# Side-chain swaps in a nanobody against the protease Prp

The target is the ribosomal processing cysteine protease Prp from Caldicellulosiruptor.

Target sequence: MIEATFLKSRKKGYYKITVKGHSHFAPKGKDIVCSAVSSIVLANVNGCIEILKAEHLLEQKEGYLEFEVLNNNEEVTKGCSLLLQTACLALKEIESQYPKYVKVEVKEDEANI

Starting nanobody, numbered sequentially rather than by an antibody scheme: QVQLQESGGGLVQAGDSLRLSCAASGRISSDAAMGWFRQAPGKEREFVAASFRKNFYADSVKGRFTISRNNAKNTVYLQMNSLKPEDTAVYYCVAAESKSISLTKLEKQVDYWGQGTQVTVSS

In silico complex, binder last:
């Protein structure tokens, strides 16, 4: 199962995504669920990094991705929130169609008042 | 203008512990990443550990090595426990001033490299 967790706060909007695990829908190289999730996540993360030039932390390895938007100006912060919300919307659609293989969670960070 | 000075390398036996220290001389941001790379004979240089907002470890050292940092002294430490012969390498202290860290690209983001300290673990 792939578990995607988004973190949001009042100050930053959506600012962090963690993606863990494997869908196990099909063998490696044939897993359309894994491919769809990876494409959605990386497109939006790269939009933050390469288009918006966001200050960020990225950790990426087999079966794990963590991306966090750090301290940025208001314009970049709002743009990254939009991209992460877009990723969240798309992943929830995949979760709806493949509920045994994808789980999406959104958490609010209380520390960012 | 920043120089990294490593200390604490040496020869130890398998199962021993060793603590590396690295002090930065000159001005470096308290937000900068500091950490360690290593290079074994005949191998590519590889990431070991870094401190940037949180601590990161290569899978090969996780649970055995601990990075710590004193921002007031611009010093980073590497506590190496349960050392194995495969930990034998030159250990390089590194610092990166970037406000953004991508661990898979960290080697290219490094602004300052230490000269390295030899760690040799005999069986």
């Amino acid at each position: 199962m792939i578990e995607a967790t988004f973190l949001k706060s009042r100050k930053k909007g959506y600012y962090k995504i963690t993606v863990k695990g494997h869908s196990h829908f099909a063998p490696k190289g044939k897993d359309i669920v894994c491919s769809a999730v990876s494409s959605i996540v990386l497109a939006n993360v790269n939009g933050c990094i390469e288009i918006l030039k966001a200050e960020h932390l990225l950790e990426q390895k087999e079966g794990y991705l963590e991306f966090e938007v750090l301290n940025n100006n208001e314009e970049v912060t709002k743009g990254c929130s939009l991209l992460l919300q877009t990723a969240c919307l798309a992943l929830k659609e995949i979760e709806s169609q493949y509920p045994k293989y994808v789980k999406v969670e959104v958490k609010e960070d209380e520390a960012n008042i | 203008q920043v120089q990294l000075q490593e200390s604490g390398g040496g020869l130890v036996q398998a199962g021993d512990s060793l603590r590396l220290s690295c002090a930065a001389s000159g001005r470096i941001s308290s937000d900068a990443a500091m950490g360690w790379f290593r290079q074994a004979p005949g191998k590519e240089r590889e990431f070991v550990a870094a401190s940037f907002r949180k601590n990161f470890y290569a899978d090969s050292v996780k649970g055995r090595f601990t990075i710590s940092r004193n921002n007031a002294k611009n010093t980073v430490y590497l506590q190496m426990n349960s050392l194995k012969p495969e930990d034998t390498a030159v250990y390089y202290c590194v610092a990166a001033e970037s406000k953004s860290i991508s661990l898979t690209k960290l080697e290219k983001q490094v602004d300052y490299w230490g000269q390295g300290t030899q760690v040799t673990v005999s069986s």

Every structure and binding effect described here is predicted by computation, not measured.

Trial 1. With Phe56 to Tyr in the nanobody's CDR2, predicted affinity is lower than that of the template, the best design so far. Phe56 rests against the target's Leu57 and Glu59, whereas the variant has no reliable docked structure. Tyrosine adds only a hydroxyl, so this spot may lack room for it or a partner to hydrogen-bond with it. The template keeps Phe.

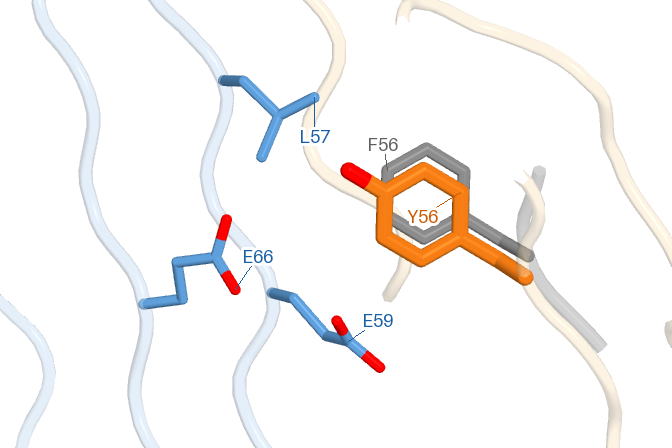
Phe56 to Tyr near the target's Leu57, Glu59 and Glu66, with the old side chain gray, the new one orange and target residues blue. The close-ups each come from a single predicted structure, whose polar contacts are dashed; a bond that most other predictions lack is treated as absent in the text.

Trial 2. Given Lys54 to Arg in CDR2, the variant is expected to bind about as well as the template. Lysine forms a salt bridge with the target's Glu66. Arginine's broader charged group keeps that bridge and also reaches Glu59, but it comes close to the target's positive Lys16. The attraction and repulsion may cancel, and the swap is not adopted.

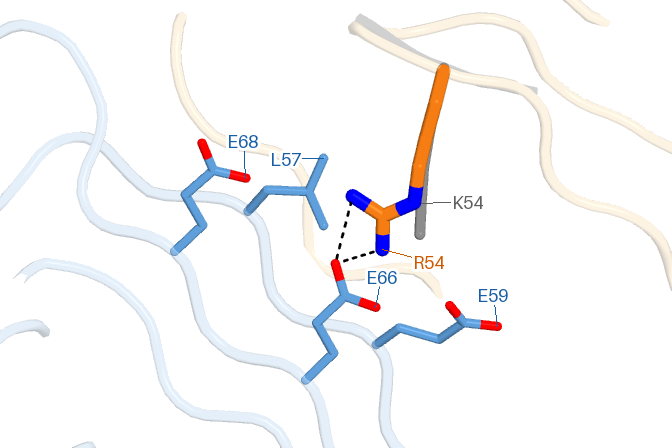
Lys54 to Arg beside the target's Leu57, Glu59, Glu66 and Glu68.

Trial 3. Here is the takeaway for Lys54 to Asp and Phe56 to Tyr, together with Lys99 to Tyr in CDR3: predicted binding deteriorates. The variant cannot be placed with confidence. Aspartate would put a negative charge where lysine pairs with the target's Glu66, and Lys99, which lies against the target's Glu55, gives way to a bulky ring. Tyr56 is already unfavorable alone, so the other swaps cannot be judged separately. None is kept.

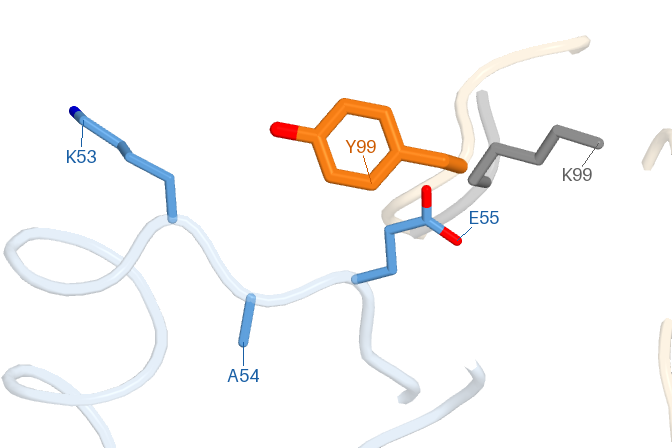
Lys99 to Tyr near the target's Lys53, Ala54 and Glu55, with the variant overlaid on the earlier design's pose.

Trial 4. Combining Lys54 to His with Ser102 to His and Leu103 to Arg, both in CDR3, lowers predicted affinity. In the template, Ser102 hydrogen-bonds to the target's His56 and touches Leu58, while Leu103 pairs backbone to backbone with Leu58 and leans on Glu59. No dependable pose emerges for the variant. Larger side chains may crowd this strand, and a mostly neutral His54 would weaken the attraction to the target's Glu66. All three are dropped.

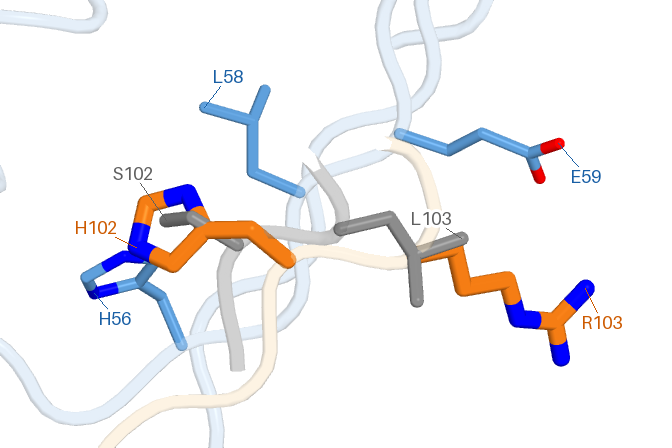
Leu103 to Arg and Ser102 to His alongside the target's His56, Leu58 and Glu59.

Trial 5. Given Ile101 to Leu in CDR3, the variant is expected to surpass the template. Both residues make backbone hydrogen bonds with the target's His56 and Leu58, pairing with its strand, so the contacts do not explain the gain. Leucine branches one carbon farther from the backbone and may fit more comfortably against that strand. This variant becomes the template.

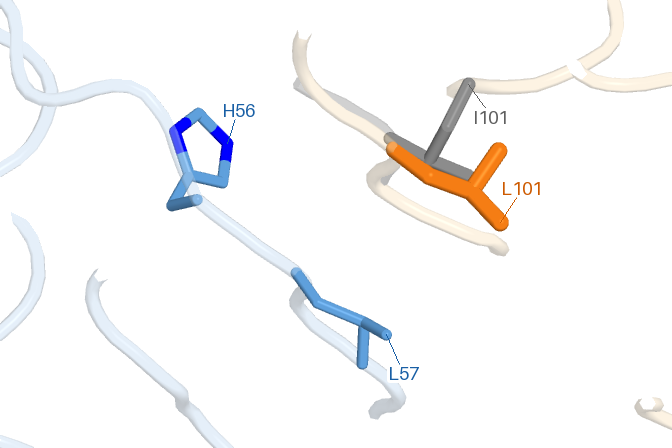
Ile101 to Leu next to the target's His56 and Leu57.

Trial 6. For Lys99 to Arg in CDR3, modelled binding holds steady. Either side chain lies against the target's Glu55, in the loop leading into the paired strand. Both are long and positively charged, and arginine finds no new partner, which probably makes them interchangeable here. The template retains Lys99.

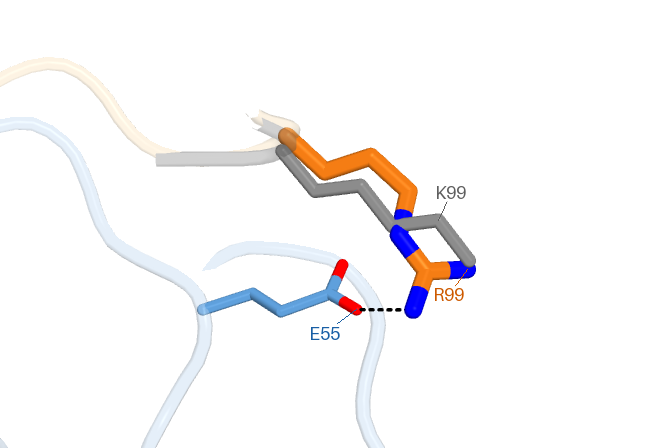
Lys99 to Arg with the target's Glu55.

Trial 7. With Arg53 to Gly in CDR2, plus Lys99 to Arg and Leu103 to Ile, predicted affinity falls below the template's. Glycine gives up Arg53's contact with the target's Leu70. Arg99 still touches the target's Glu55, and Ile103 preserves the contacts with Leu58 and Glu59. Elsewhere, the nanobody's Thr104 leaves the target's Gln60, and its Lys54 is no longer near the target's Lys16. Arg99 is neutral alone, which points toward the other swaps or the combination without singling one out. The set is discarded.

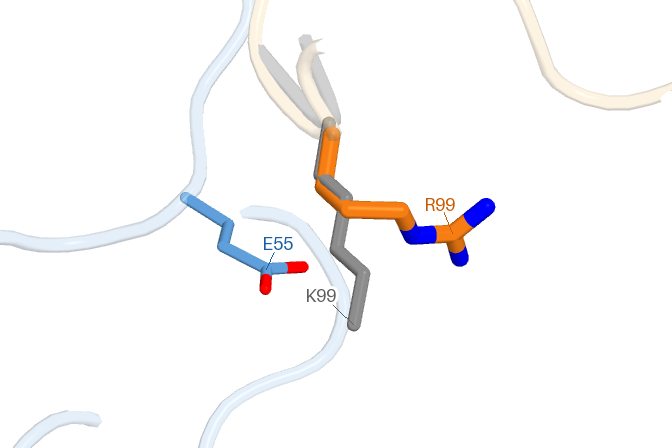
Lys99 to Arg, one of this trial's swaps, beside the target's Glu55.

Trial 8. Given Asp31 to Asn and Ala33 to Val in CDR1, along with Lys54 to Arg, the variant is expected to outdo the template. Neither CDR1 position touches the target consistently, before or after. Arg54 bridges to the target's Glu59 as well as Glu66, and this time avoids Lys16, which the template's lysine approaches. Removing Asp31's charge might suit the acidic target surface, and valine might brace the loops. Since Arg54 alone makes no difference in trial 2, no single swap earns the credit. All three enter the template.

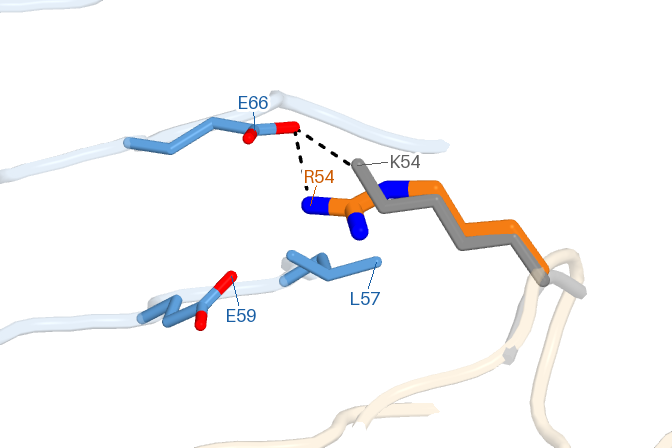
Lys54 to Arg among the target's Leu57, Glu59 and Glu66.

Trial 9. The takeaway for Lys99 to Arg on this new template is that predicted binding stays about level. Arginine now forms a salt bridge with the target's Glu55, in addition to the packing that lysine provides. Charge pairs at a protein surface often yield little, because both partners must shed water to meet, and that may apply here. Lys99 stays.

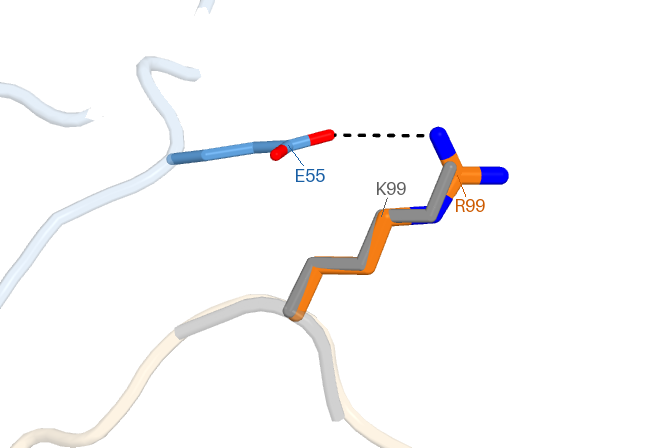
Lys99 to Arg and the target's Glu55.

Trial 10. With Arg53 to Ala, Arg54 to Phe and Leu101 to His, predicted affinity is far lower than the template's. The variant has no trustworthy docked arrangement. The swaps shorten the side chain touching the target's Leu70, remove the charge that pairs with Glu59 and Glu66, and put a polar ring on the residue paired with His56 and Leu58. Any of these could contribute, and the template is unchanged.

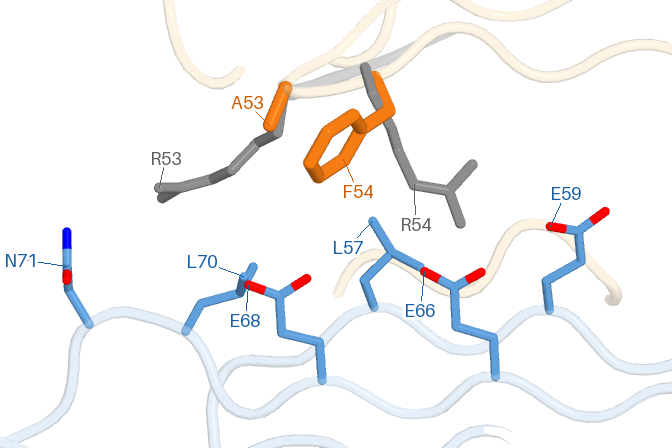
Arg54 to Phe and Arg53 to Ala near the target's Leu57, Glu59, Glu66 and Leu70, with the variant overlaid on the earlier design's pose.

Trial 11. Given Ser100 to Gln in CDR3, the variant is expected to fall far short of the template. Serine sits against the target's His56 and hydrogen-bonds to its backbone. Glutamine can also form hydrogen bonds, yet the variant finds no convincing pose. Its polar group lies farther out, so the likely problem is length where the two chains run close together. Ser100 is retained.

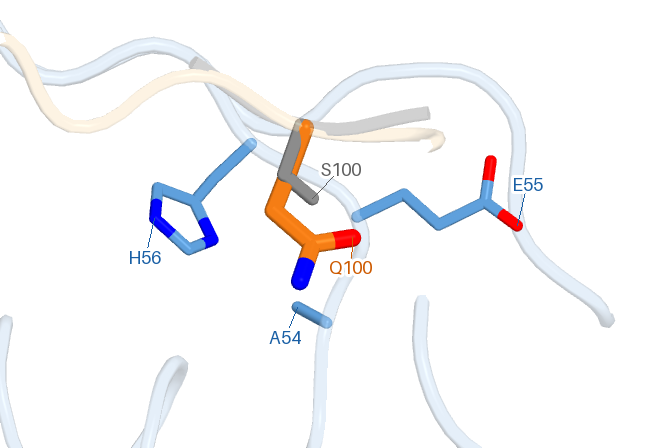
Ser100 to Gln by the target's Ala54, Glu55 and His56.

Trial 12. For Arg53 to Gln, Phe56 to Ile and Leu101 to Val together, modelled binding deteriorates sharply. In the template these positions meet the target's Leu70, its Leu57 and Glu59, and the backbone of its His56 and Leu58, respectively. The variant's placement is too uncertain to assign contacts. Losing the flat ring at 56 and shortening the side chain at 101 may both loosen the fit, but the effects cannot be separated. None carries forward.

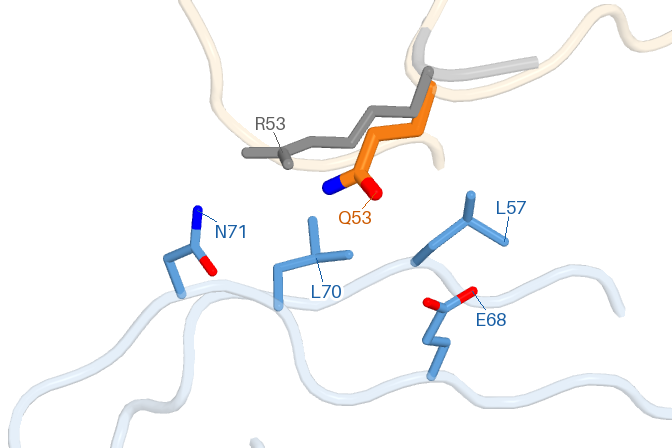
Arg53 to Gln near the target's Leu57, Glu68, Leu70 and Asn71, with the variant overlaid on the earlier design's pose.

Trial 13. With Arg53 to Gly alone, predicted affinity is far higher than the template's. Arginine lies against the target's Leu70, while glycine only grazes Leu70 and Asn71, and the nanobody shifts position. Its Asn31 now touches and hydrogen-bonds to the target's Glu55, which its Phe52 also reaches. The salt bridges from its Arg54 to the target's Glu66 and from its Asp59 to the target's Lys61 disappear, as does the like-charge approach of its framework Lys62 to that same lysine.

Removing the side chain seems to let the nanobody settle into a better fit. The same swap is part of the unfavorable trial 7, but there it has different companions and no Asn31, so context may matter. This variant becomes the template.

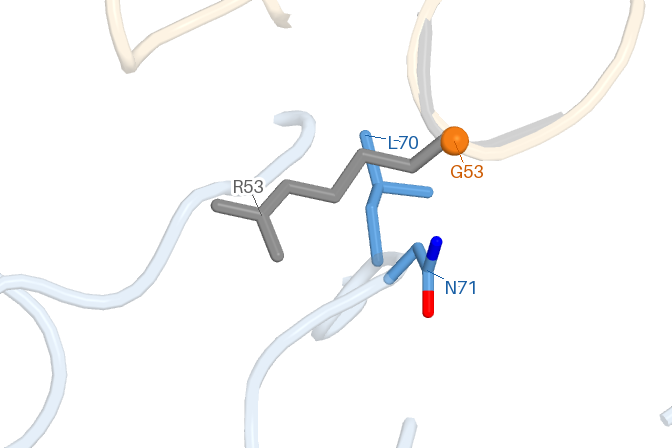
Arg53 to Gly at the target's Leu70 and Asn71, with the old binder overlaid on the new pose.

Trial 14. Given Gly53 to Ala, the variant is expected to bind far more weakly than the template. The added methyl group presses on the target's Leu70, but the nanobody's Phe56 loses that same leucine, and its Asn31 loses both its packing and its hydrogen bond with the target's Glu55. Even a small side chain appears to prop the surfaces apart, or the loop may need a backbone shape that favors glycine. Gly53 stays.

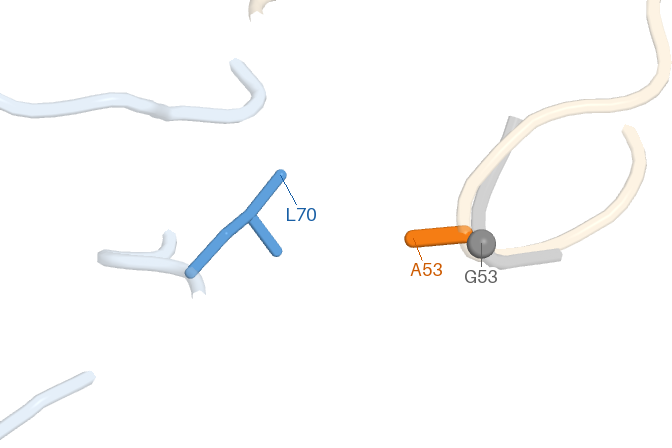
Gly53 to Ala against the target's Leu70, with the old binder overlaid on the new pose.

Trial 15. Here is the takeaway for Ser100 to Leu: predicted binding drops steeply. In the current pose, serine both touches and hydrogen-bonds to the target's His56. Leucine is bulkier and has no hydroxyl, and the variant cannot be docked reliably. With polar glutamine and nonpolar leucine both faring poorly, this position seems to need serine's small size, its short-reaching hydroxyl, or both. The swap is set aside.

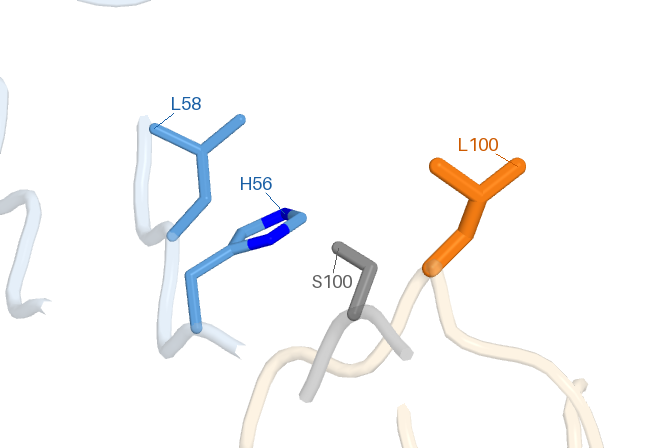
Ser100 to Leu near the target's His56 and Leu58, with the variant overlaid on the earlier design's pose.

Trial 16. With Leu101 to Thr, predicted affinity is much lower than the template's. Leu101 now nestles against the target's Leu57 while its backbone pairs with His56 and Leu58. The threonine variant yields no dependable pose. Threonine is shorter, more polar and, like isoleucine and valine, branched next to the backbone. The results at this position suggest that both leucine's shape and its hydrophobicity matter, and the template keeps it.

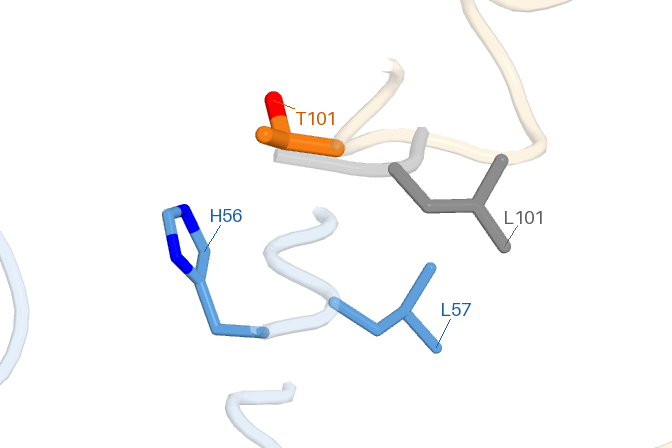
Leu101 to Thr beside the target's His56 and Leu57.

Trial 17. Given Asn31 to Lys, Lys99 to Gln and Ser102 to Tyr, the variant is expected to trail the template by a wide margin. Lys31 still touches the target's Glu55 but loses the hydrogen bond, despite its opposite charge. Gln99 keeps the backbone pairing with the target's His56 and leaves Glu55, instead hydrogen-bonding to the backbone of Ile49 and Ala54 and lying against Lys53, Ala54 and His56. Tyr102 trades serine's hydrogen bond to the target's Glu59 for contact with Leu58, and the nanobody's Leu103 gains contact with the target's Leu57. The new contacts apparently do not repay the losses at the glutamates, though no swap is isolated. None is kept.

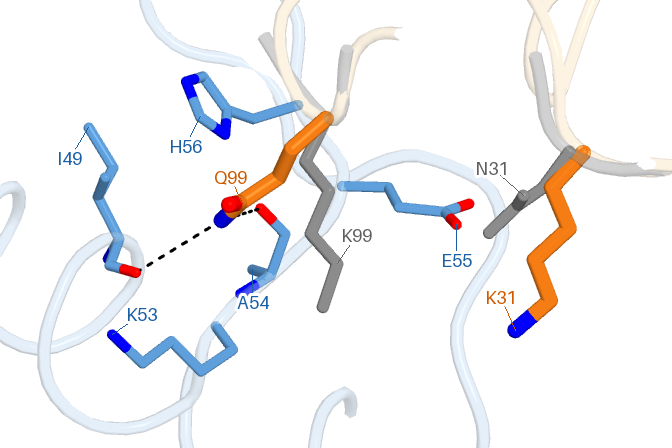
Lys99 to Gln and Asn31 to Lys around the target's Ile49, Lys53, Ala54, Glu55 and His56.

The best design overall comes from trial 13 and carries Asp31 to Asn, Ala33 to Val, Arg53 to Gly, Lys54 to Arg and Ile101 to Leu. It is predicted to bind far better than the starting nanobody, with moderate confidence in the modelled interface.

Final sequence: QVQLQESGGGLVQAGDSLRLSCAASGRISSNAVMGWFRQAPGKEREFVAASFGRNFYADSVKGRFTISRNNAKNTVYLQMNSLKPEDTAVYYCVAAESKSLSLTKLEKQVDYWGQGTQVTVSS

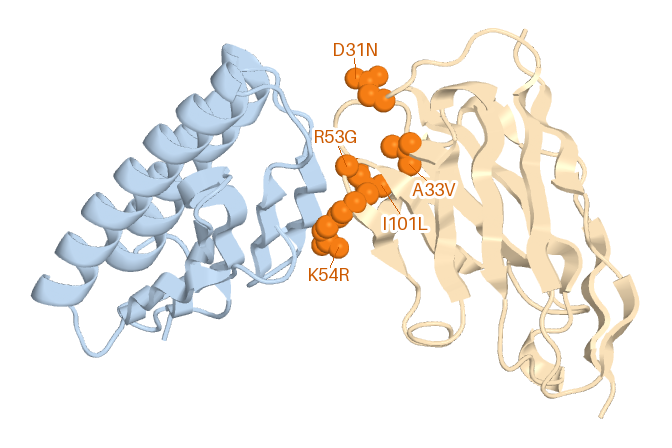
The whole final complex, with the target pale blue, the nanobody pale orange and side chains that differ from the start as orange spheres.

For this target, the predictions favor a CDR3 that runs along the strand from His56 to Glu59. The nanobody's Lys99 and Leu101 pair with that strand's backbone, while Ser102, Leu103 and Thr104 hydrogen-bond to the target's Glu59. Position 100 does best with a small serine against the target's His56, and position 101 with leucine against its Leu57. Position 99 accepted lysine or arginine about equally before the pose shifted.

In CDR2, the predictions favor glycine at 53, with Phe52 and Phe56 covering the target's Leu70 and reaching its Glu55 and Leu57, respectively. In that pose, the neutral amide of CDR1's Asn31 hydrogen-bonds to the target's Glu55. A positive residue seems to suit position 54, where arginine ends up paired with the target's Glu68, though still near its Lys16.

The predictions argue against a side chain at 53, a hydroxyl on the ring at 56, bulk at 100, and a short or polar residue at 101. Large residues at 102 are also suspect, though tried only in combination. Added salt bridges alone bring no predicted gain, so close fit along the strand and around Leu70 appears to matter more.